# Substitutions in a minibinder against ribosomal RNA large subunit methyltransferase H

The target is ribosomal RNA large subunit methyltransferase H from Acidobacteriota: MKIQLLSVGKPKDVEAGRLHDRYAERVRQLGVPWDCRWVPEERLGSKYSDAHVRQREARSLLATLDARDRVIALHPAGTLRDTEQLARELPGWCRPRGVFVIGGPTGLHDDVLERSHLVWSLSPLTFPHELARVVLAEQLYRALSLQRGLPYHKA

The starting design is a 65-residue minibinder: GDDDDDALAEELFRLALRLLESNDPLAEELVRLMARLMRRRIRSRRGRRRFRRAFRRAARAARRS

In silico complex, binder last:
């Protein structure tokens, strides 16, 4: 079981980064490898469509993947899971490695969604990318805590 | 519109409550980060007031062990 967070755009908010790292370290302390990777955000100016931006970002994202990776695309229109469902499903998502993909401001191209094992929604809310990274880390830690019988999650 | 901002504030409140269920100091930091990064998405004065109230309620709940 391994986790990679793959995102469009370099993380820049110091507070968000620090908080993300605190949750990620907790996941590692449970024996689950966690690493982060990012690809450049495409900024092509006003004469290029959002669809074109998404396509270029998808090319970059897909180029980082191994054929055996299980890809989880994060998208507000994806399926929701409560903590118990997530705890049950997460091991299967991450064998051999689960790659959680967060798109840029224009969203994710269909090529990424088609490559994905599933499309998951953290919340009905549309988060800024740096917040989505932290919420993801907390939700995965919460699910793993429940799976391990730790007293973090309260029903 | 104002209705969109009210819906956003309510969803943020529900998420904050879920995060704070753990009684973990990191959860308070996450809720504060969420408030900072989401504030620009809530445009109406009514929505912002509801969000601040929700945040205070969630913070009080977190301080009870």
């Amino acid at each position: 079981m391994k986790i990679q967070l793959l995102s469009v755009g370099k993380p820049k908010d110091v507070e968000a980064g620090r908080l993300h790292d605190r949750y990620a370290e907790r996941v590692r302390q449970l024996g689950v490898p966690w690493d982060c990777r990012w690809v450049p955000e495409e900024r092509l100016g006003s004469k290029y469509s959002d669809a074109h931006v998404r396509q270029r970002e998808a090319r970059s994202l897909l180029a980082t993947l191994d054929a055996r990776d299980r890809v989880i695309a994060l998208h507000p229109a994806g399926t929701l899971r409560d903590t118990e469902q997530l705890a049950r499903e997460l091991p299967g998502w991450c064998r051999p490695r689960g790659v959680f993909v967060i798109g840029g401001p224009t969203g994710l191209h269909d090529d990424v969604l088609e490559r994905s094992h599933l499309v998951w929604s953290l919340s009905p809310l549309t988060f800024p990318h740096e917040l989505a990274r932290v919420v993801l880390a907390e939700q995965l830690y919460r699910a793993l805590s429940l799976q391990r019988g730790l007293p973090y999650h309260k029903a | 519109g104002d209705d969109d901002d009210d819906a956003l504030a309510e969803e943020l409140f529900r998420l904050a409550l879920r995060l704070l269920e753990s009684n973990d100091p990191l959860a308070e930091e996450l809720v504060r980060l969420m408030a900072r990064l989401m504030r620009r998405r809530i445009r109406s004065r009514r929505g912002r007031r509801r969000f601040r109230r929700a945040f205070r309620r969630a913070a009080r709940a977190a301080r009870r062990s």

Every structure and binding outcome described here is a computational prediction, not a measurement.

Trial 1. With the starting design as the reference, binder aspartate 24 changes to glutamate and leucine 37 to valine. Asp24 forms a salt bridge with target Arg26 and rests against target Tyr152, while Leu37 meets target Leu131. If the binder takes on both substitutions, its engagement with the target will likely be severely impaired. No reliable complex emerges, and the pair is discarded. Both keep their chemical character, so side-chain length or shape may matter at one or both sites.

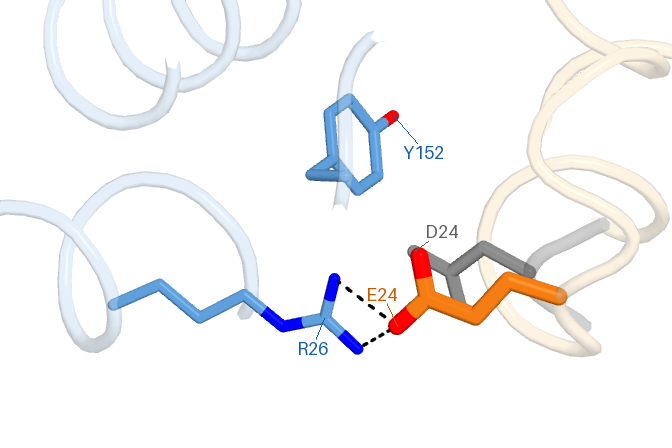
Aspartate 24 to glutamate beside target Arg26 and Tyr152, with the old side chain gray, the new one orange and target residues blue. In every panel, a dashed line is a polar contact in that particular model; the text follows the consensus of the predictions, so the two can differ.

Trial 2. The binder changes leucine 8 to isoleucine, glutamate 21 to arginine, leucine 30 to isoleucine and arginine 36 to methionine. The first two only graze the target, whereas Leu30 lies against target Leu19, Val134, Val135 and Glu138, and Arg36 pairs with target Asp13 and Glu15. According to the prediction, this variant binds far worse than the reference, which stays. Its position on the target is uncertain. Branching near the backbone at 30 and removing the charge at 36 are both plausible causes.

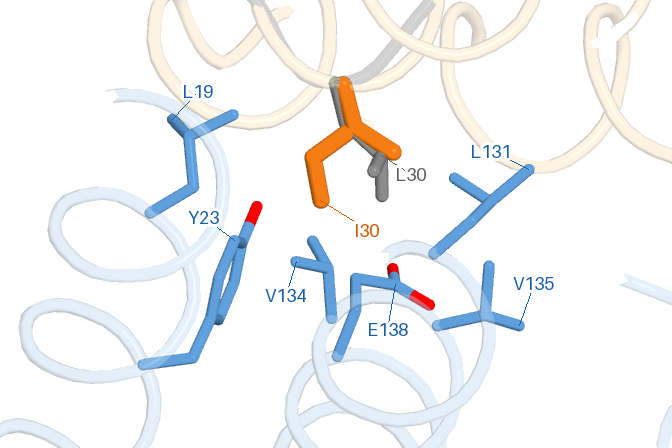
Leucine 30 to isoleucine among target Leu19, Tyr23, Leu131, Val134, Val135 and Glu138.

Trial 3. Binder aspartate 4, in the first helix and without lasting target contact, changes to glutamate. Following this substitution, the target is expected to be bound better, and the variant becomes the reference. Glu4 also stays clear of the target, although binder Ser22 gains a hydrogen bond to the backbone of target Tyr152. Glutamate's greater helix propensity may help, but no direct contact explains the gain.

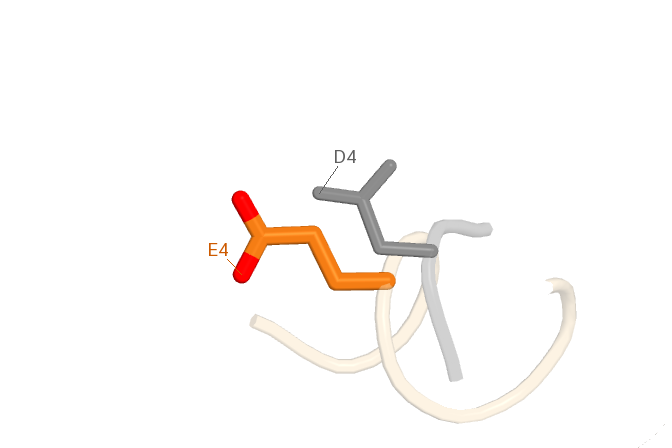
Aspartate 4 to glutamate, with no target residue near enough to draw.

Trial 4. Binder arginine 18, which now only brushes target Arg81, Leu122, Gln139 and Arg142, changes to tyrosine. For this variant, the predicted strength of binding is about the same, and the reference stands. Tyr18 hydrogen-bonds to target Thr83 and lies against target Arg142 and His153. Binder residues 19 and 21, however, lose backbone hydrogen bonds to that arginine, which may cancel the benefit.

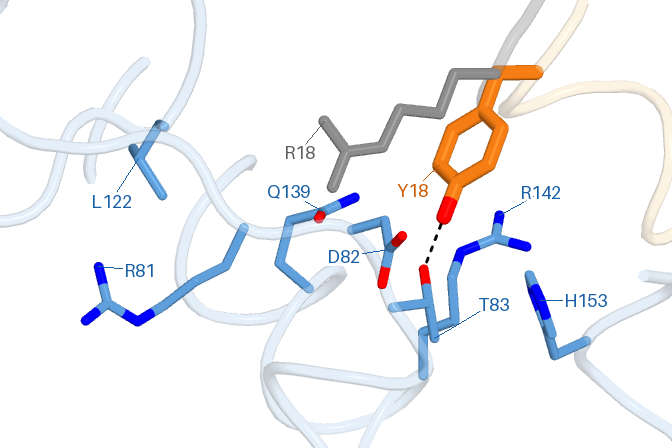
Arginine 18 to tyrosine near target Thr83, Gln139, Arg142 and His153.

Trial 5. Binder arginine 18 to tyrosine returns, with leucine 19 to phenylalanine and serine 22 to threonine. Binder Leu19 contacts target Glu138 and Arg142, and Ser22 contacts target Tyr152. With all three, engagement will likely be enhanced, and they are carried forward. Tyr18 now hydrogen-bonds to target Thr83, Gln139 and Arg142, Phe19 covers target Val135 and Glu138, and Thr22 stays against Tyr152 without serine's hydrogen bond. Since tyrosine alone made little difference, the gain appears to need one or both companions, perhaps to seat its ring.

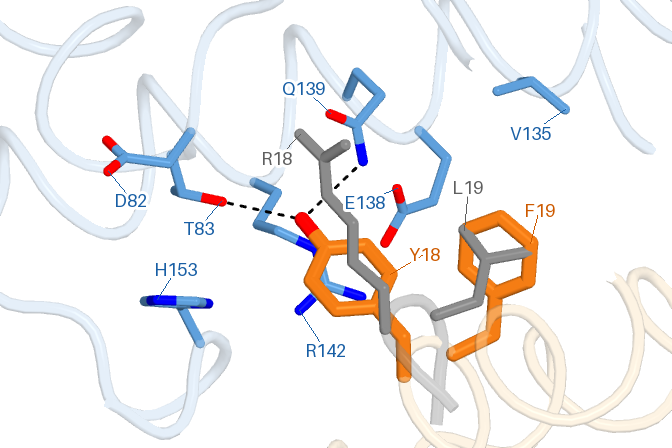
Arginine 18 to tyrosine and leucine 19 to phenylalanine near target Thr83, Val135, Glu138, Gln139 and Arg142.

Trial 6. The binder changes leucine 8 to phenylalanine, glutamate 11 to leucine, leucine 15 to alanine and leucine 33 to tyrosine. Residues 8 and 11 touch target Leu125, Leu15 touches target Phe127, and Leu33 sits among target Glu15, Ala16, Leu131 and Val134. The prediction has this variant binding worse, so it is dropped. Phe8 shifts to target Pro128 and Leu11 reaches Phe127, but Ala15 loses contact. Tyr33 hydrogen-bonds to target Asp13 while leaving Val134. These losses of nonpolar packing may outweigh the additions.

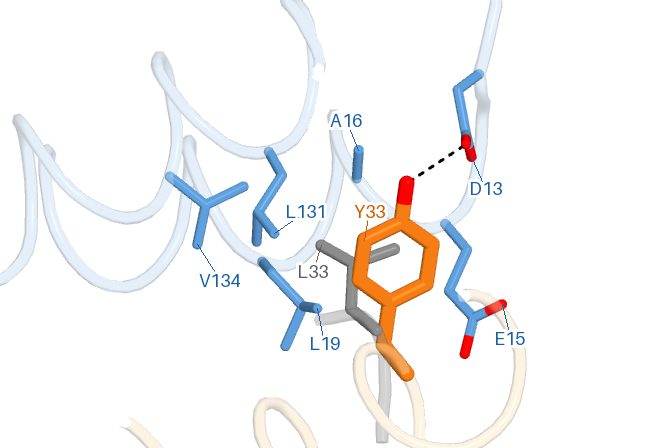
Leucine 33 to tyrosine among target Asp13, Glu15, Ala16, Leu19, Leu131 and Val134.

Trial 7. Binder alanine 9, which has no stable target contact, changes to valine, and leucine 37, resting on target Leu131, to phenylalanine. Afterwards the target is predicted to be bound better, making this the new reference. Val9 remains off the interface, while Phe37 spans target Asp13, Ala16, Pro128, Glu130 and Leu131. The ring probably fills space that leucine left open, though neither substitution is tested alone.

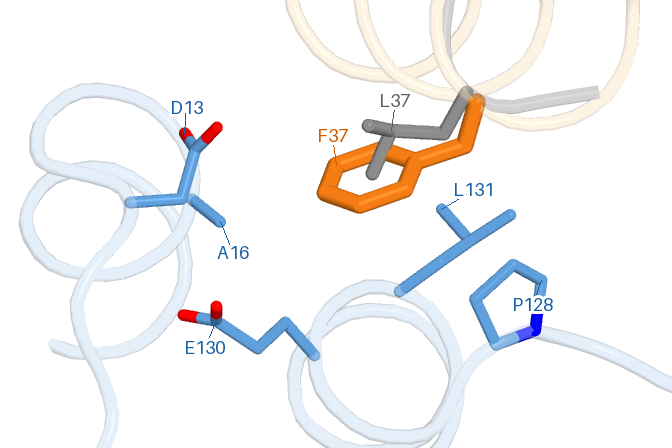
Leucine 37 to phenylalanine among target Asp13, Ala16, Pro128, Glu130 and Leu131.

Trial 8. Binder methionine 34, which lies on target Leu131 from the second helix, changes to leucine. Computed binding strength persists at about the same level, and methionine is retained. Leu34 only skims target Phe127 and Leu131, suggesting that close packing here is not essential.

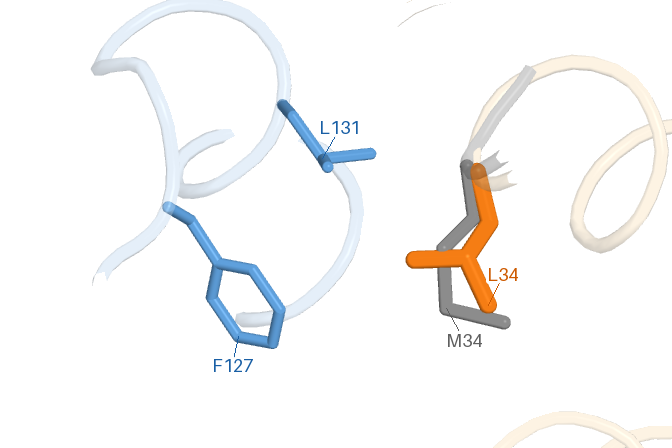
Methionine 34 to leucine beside target Phe127 and Leu131.

Trial 9. Four binder leucines change: leucine 12 to glutamate, leucine 15 to phenylalanine, leucine 26 to alanine and leucine 33 to lysine. The first two touch target Leu125 and Phe127 respectively. Leu26 nestles among target Leu19, Arg22, Tyr23 and Arg26, and Leu33 reaches target Glu15, Ala16, Leu131 and Val134. Engagement will likely be greatly impaired, and the reference is kept. The model finds no dependable arrangement, plausibly because two charges enter nonpolar contacts while alanine leaves a gap.

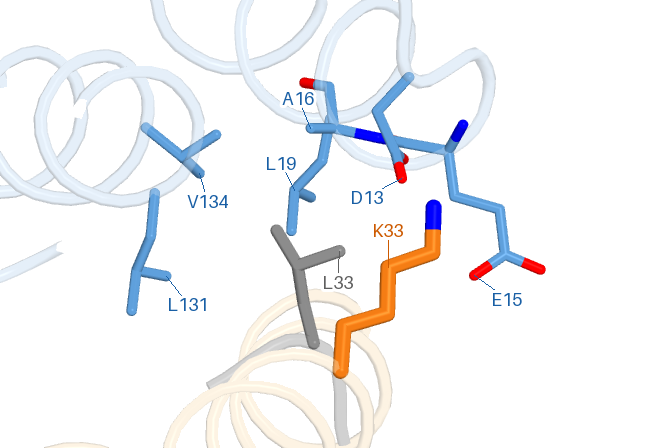
Leucine 33 to lysine, laid onto the earlier design's pose, near target Glu15, Ala16, Leu131 and Val134.

Trial 10. The binder changes glycine 1 to serine, leucine 8 to methionine, glutamate 21 to serine and phenylalanine 55 to methionine. Leu8 touches target Leu125, Glu21 grazes target Lys154, and the others make no lasting contact. According to the prediction, this variant binds better, and it becomes the reference. Met8 keeps Leu125, Ser21 brushes target Arg142 and Lys154, and residues 1 and 55 stay clear. These nearly unchanged contacts do not explain the improvement.

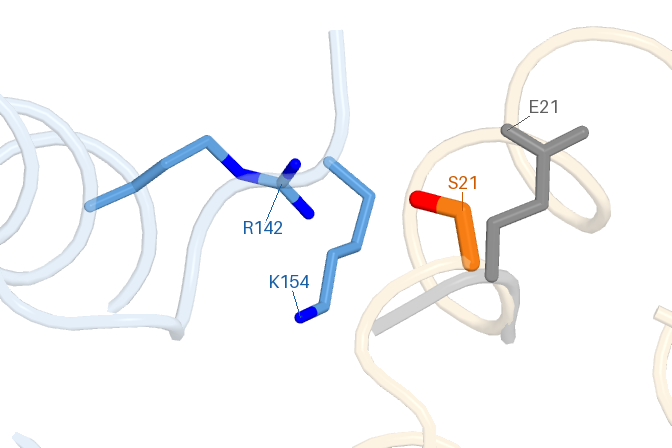
Glutamate 21 to serine near target Arg142 and Lys154.

Trial 11. The binder changes tyrosine 18 to tryptophan, glutamate 29 to lysine, arginine 36 to glutamine and methionine 38 to phenylalanine. Tyr18 bonds to target Thr83, Gln139 and Arg142, Glu29 pairs with target Arg22, Arg36 pairs with target Asp13 and Glu15, and Met38 meets target Phe127 and Leu131. The target is then expected to be bound worse, so none is kept. Trp18 lacks tyrosine's side-chain hydrogen bonds, Lys29 puts a positive charge beside Arg22, and Gln36 forms no salt bridges. Phe38 adds target Leu125 and Pro128, apparently too little to offset the polar losses.

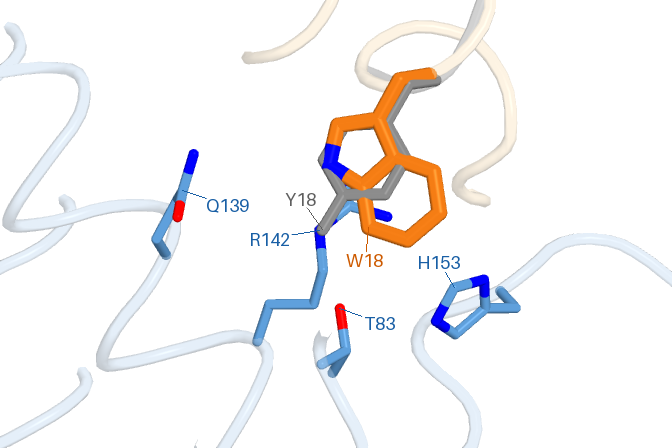
Tyrosine 18 to tryptophan near target Thr83, Gln139, Arg142 and His153.

Trial 12. Binder arginine 45, in the third helix and without persistent target contact, changes to proline. Predicted binding strength holds roughly steady, and the reference is unchanged. Pro45 likewise stays off the target, which may explain why a residue that often disrupts helices is tolerated.

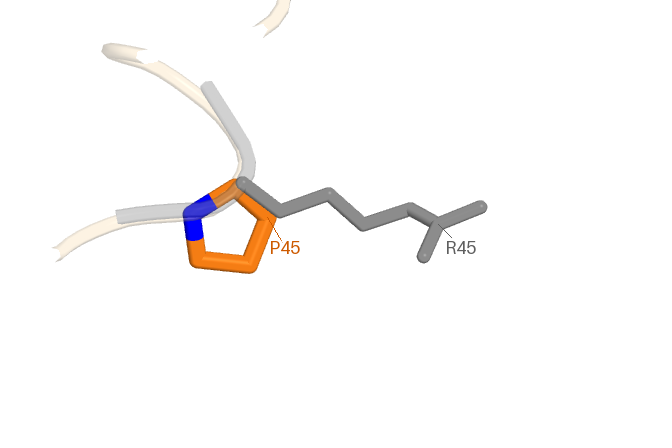
Arginine 45 to proline, with no target residue within drawing range.

Trial 13. Binder tyrosine 18, bonded to target Thr83, Gln139 and Arg142, changes to glutamate. Binder leucine 30, set against target Leu19, Tyr23, Val134 and Glu138, changes to tyrosine. With this pair, engagement will likely be impaired, and the reference remains. Glu18 forms a salt bridge with Arg142, and Tyr30 adds target Val135. Yet binder Leu15, Phe19 and Thr22 lose their packing on target Phe127, Val135 and Tyr152 respectively. The bulkier residue at 30 may displace the first helix, although its effect is not isolated.

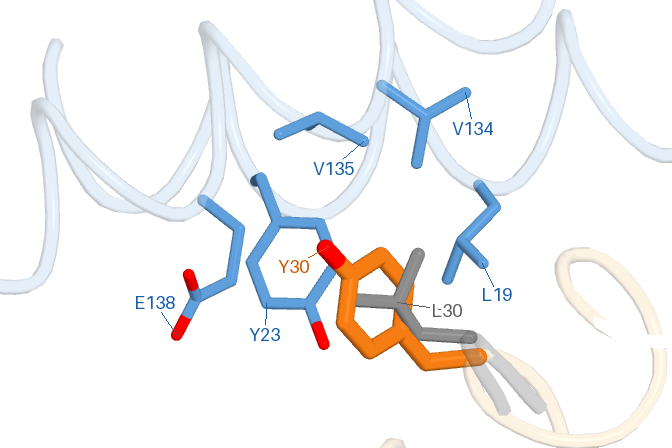
Leucine 30 to tyrosine among target Leu19, Tyr23, Val134, Val135 and Glu138.

Trial 14. The binder changes aspartate 24 to glutamine, leucine 26 to histidine, glutamate 29 to aspartate and leucine 33 to glycine. Asp24 and Glu29 pair with target Arg26 and Arg22 respectively, and both leucines touch target Leu19 and its surroundings. The prediction has this variant binding far worse, and it is set aside. No convincing complex forms. Removing a charge and two broadly packed leucines probably undermines the second helix's hold, and glycine may loosen the helix itself.

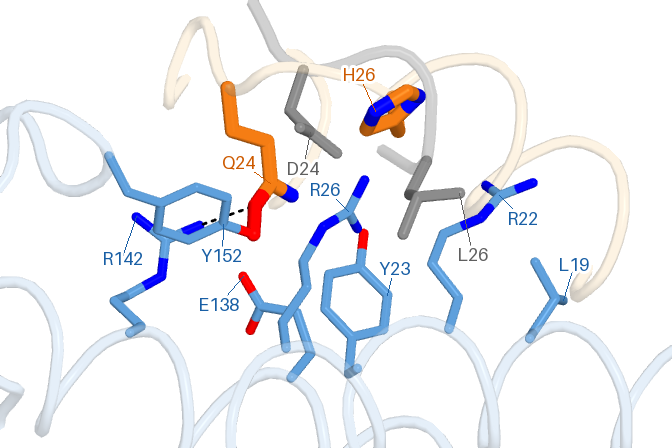
Leucine 26 to histidine and aspartate 24 to glutamine near target Leu19, Arg22, Tyr23, Arg26 and Tyr152.

Trial 15. The binder changes methionine 8 to lysine, tyrosine 18 to aspartate, glutamate 29 to aspartate and arginine 40 to proline. Met8 touches target Leu125, Tyr18 holds its hydrogen bonds, Glu29 meets target Leu19 and Arg22, and Arg40 has no regular contact. The target is predicted to be bound about as well as by the reference, which stays. Lys8 keeps Leu125, Asp29 keeps Leu19 but loses its salt bridge, and Pro40 remains clear. Asp18 pairs with target Arg142, perhaps compensating for tyrosine's lost bonds.

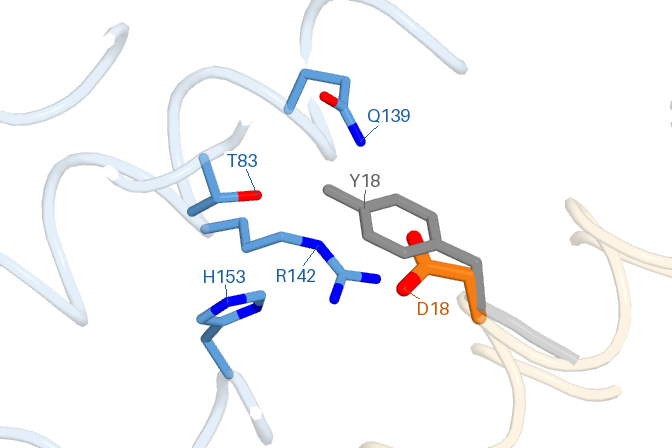
Tyrosine 18 to aspartate near target Thr83, Gln139, Arg142 and His153.

Trial 16. The binder changes leucine 15 to phenylalanine, phenylalanine 19 to leucine, serine 21 to glutamine and phenylalanine 37 to methionine. Leu15 touches target Phe127, Phe19 covers target Val135 and Glu138, Ser21 grazes target Arg142 and Lys154, and Phe37 spreads around target Leu131. Computed binding strength is little changed, and the reference stands. Leu19 gives up that packing, and Met37 keeps only target Pro128 and Leu131. Phe15 adds target Ser123 and Val135, while Gln21 engages Arg142, His153 and Lys154, so gains and losses may balance.

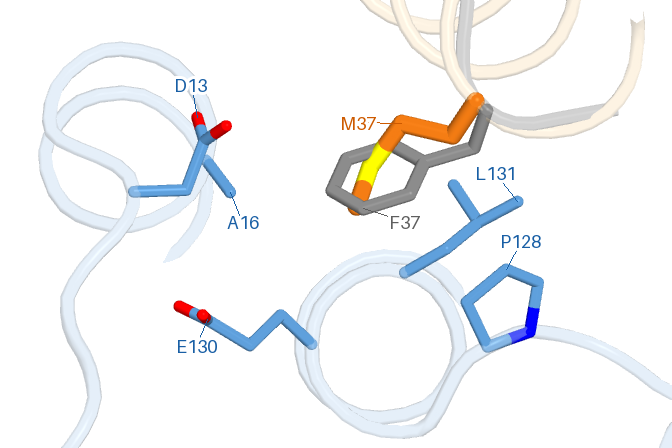
Phenylalanine 37 to methionine among target Asp13, Ala16, Pro128, Glu130 and Leu131.

The best design overall comes from trial 10 and includes the substitutions of trials 3, 5 and 7. Its interface is confidently modelled, and it is predicted to bind far better than the starting design: SDDEDDAMVEELFRLALYFLSTNDPLAEELVRLMARFMRRRIRSRRGRRRFRRAMRRAARAARRS

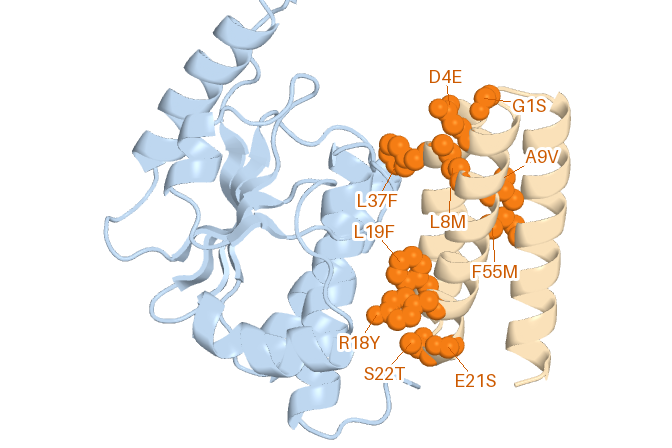
The final complex, with the target pale blue, the binder pale orange and side chains that differ from the start as orange spheres.

The predictions favor a nonpolar core flanked by complementary charges. On the binder's second helix, leucines at 26, 30 and 33 cover target Leu19, Tyr23 and Val134, while Phe37, with methionines at 34 and 38, surrounds target Leu131. At the edges, binder Asp24 pairs with target Arg26, and binder Arg36 with target Asp13 and Glu15. The salt bridge from binder Glu29 to target Arg22 seems more dispensable.

On the first helix, the predictions favor sizeable nonpolar residues at 12 and 15, facing target Leu125 and Phe127. They also favor binder Tyr18, Phe19 and Thr22 together, supplying hydrogen bonds around target Arg142 and packing against target Val135 and Tyr152, although aspartate at 18 and leucine at 19 are each tolerated in combination with other changes.

The changes to avoid are shrinking or charging the core leucines, removing the charges at 24 and 36, and placing a positive residue beside target Arg22. Even conservative substitutions at 24 and 30 warrant caution. These warnings all rest on grouped substitutions, so the contribution of each position remains an inference.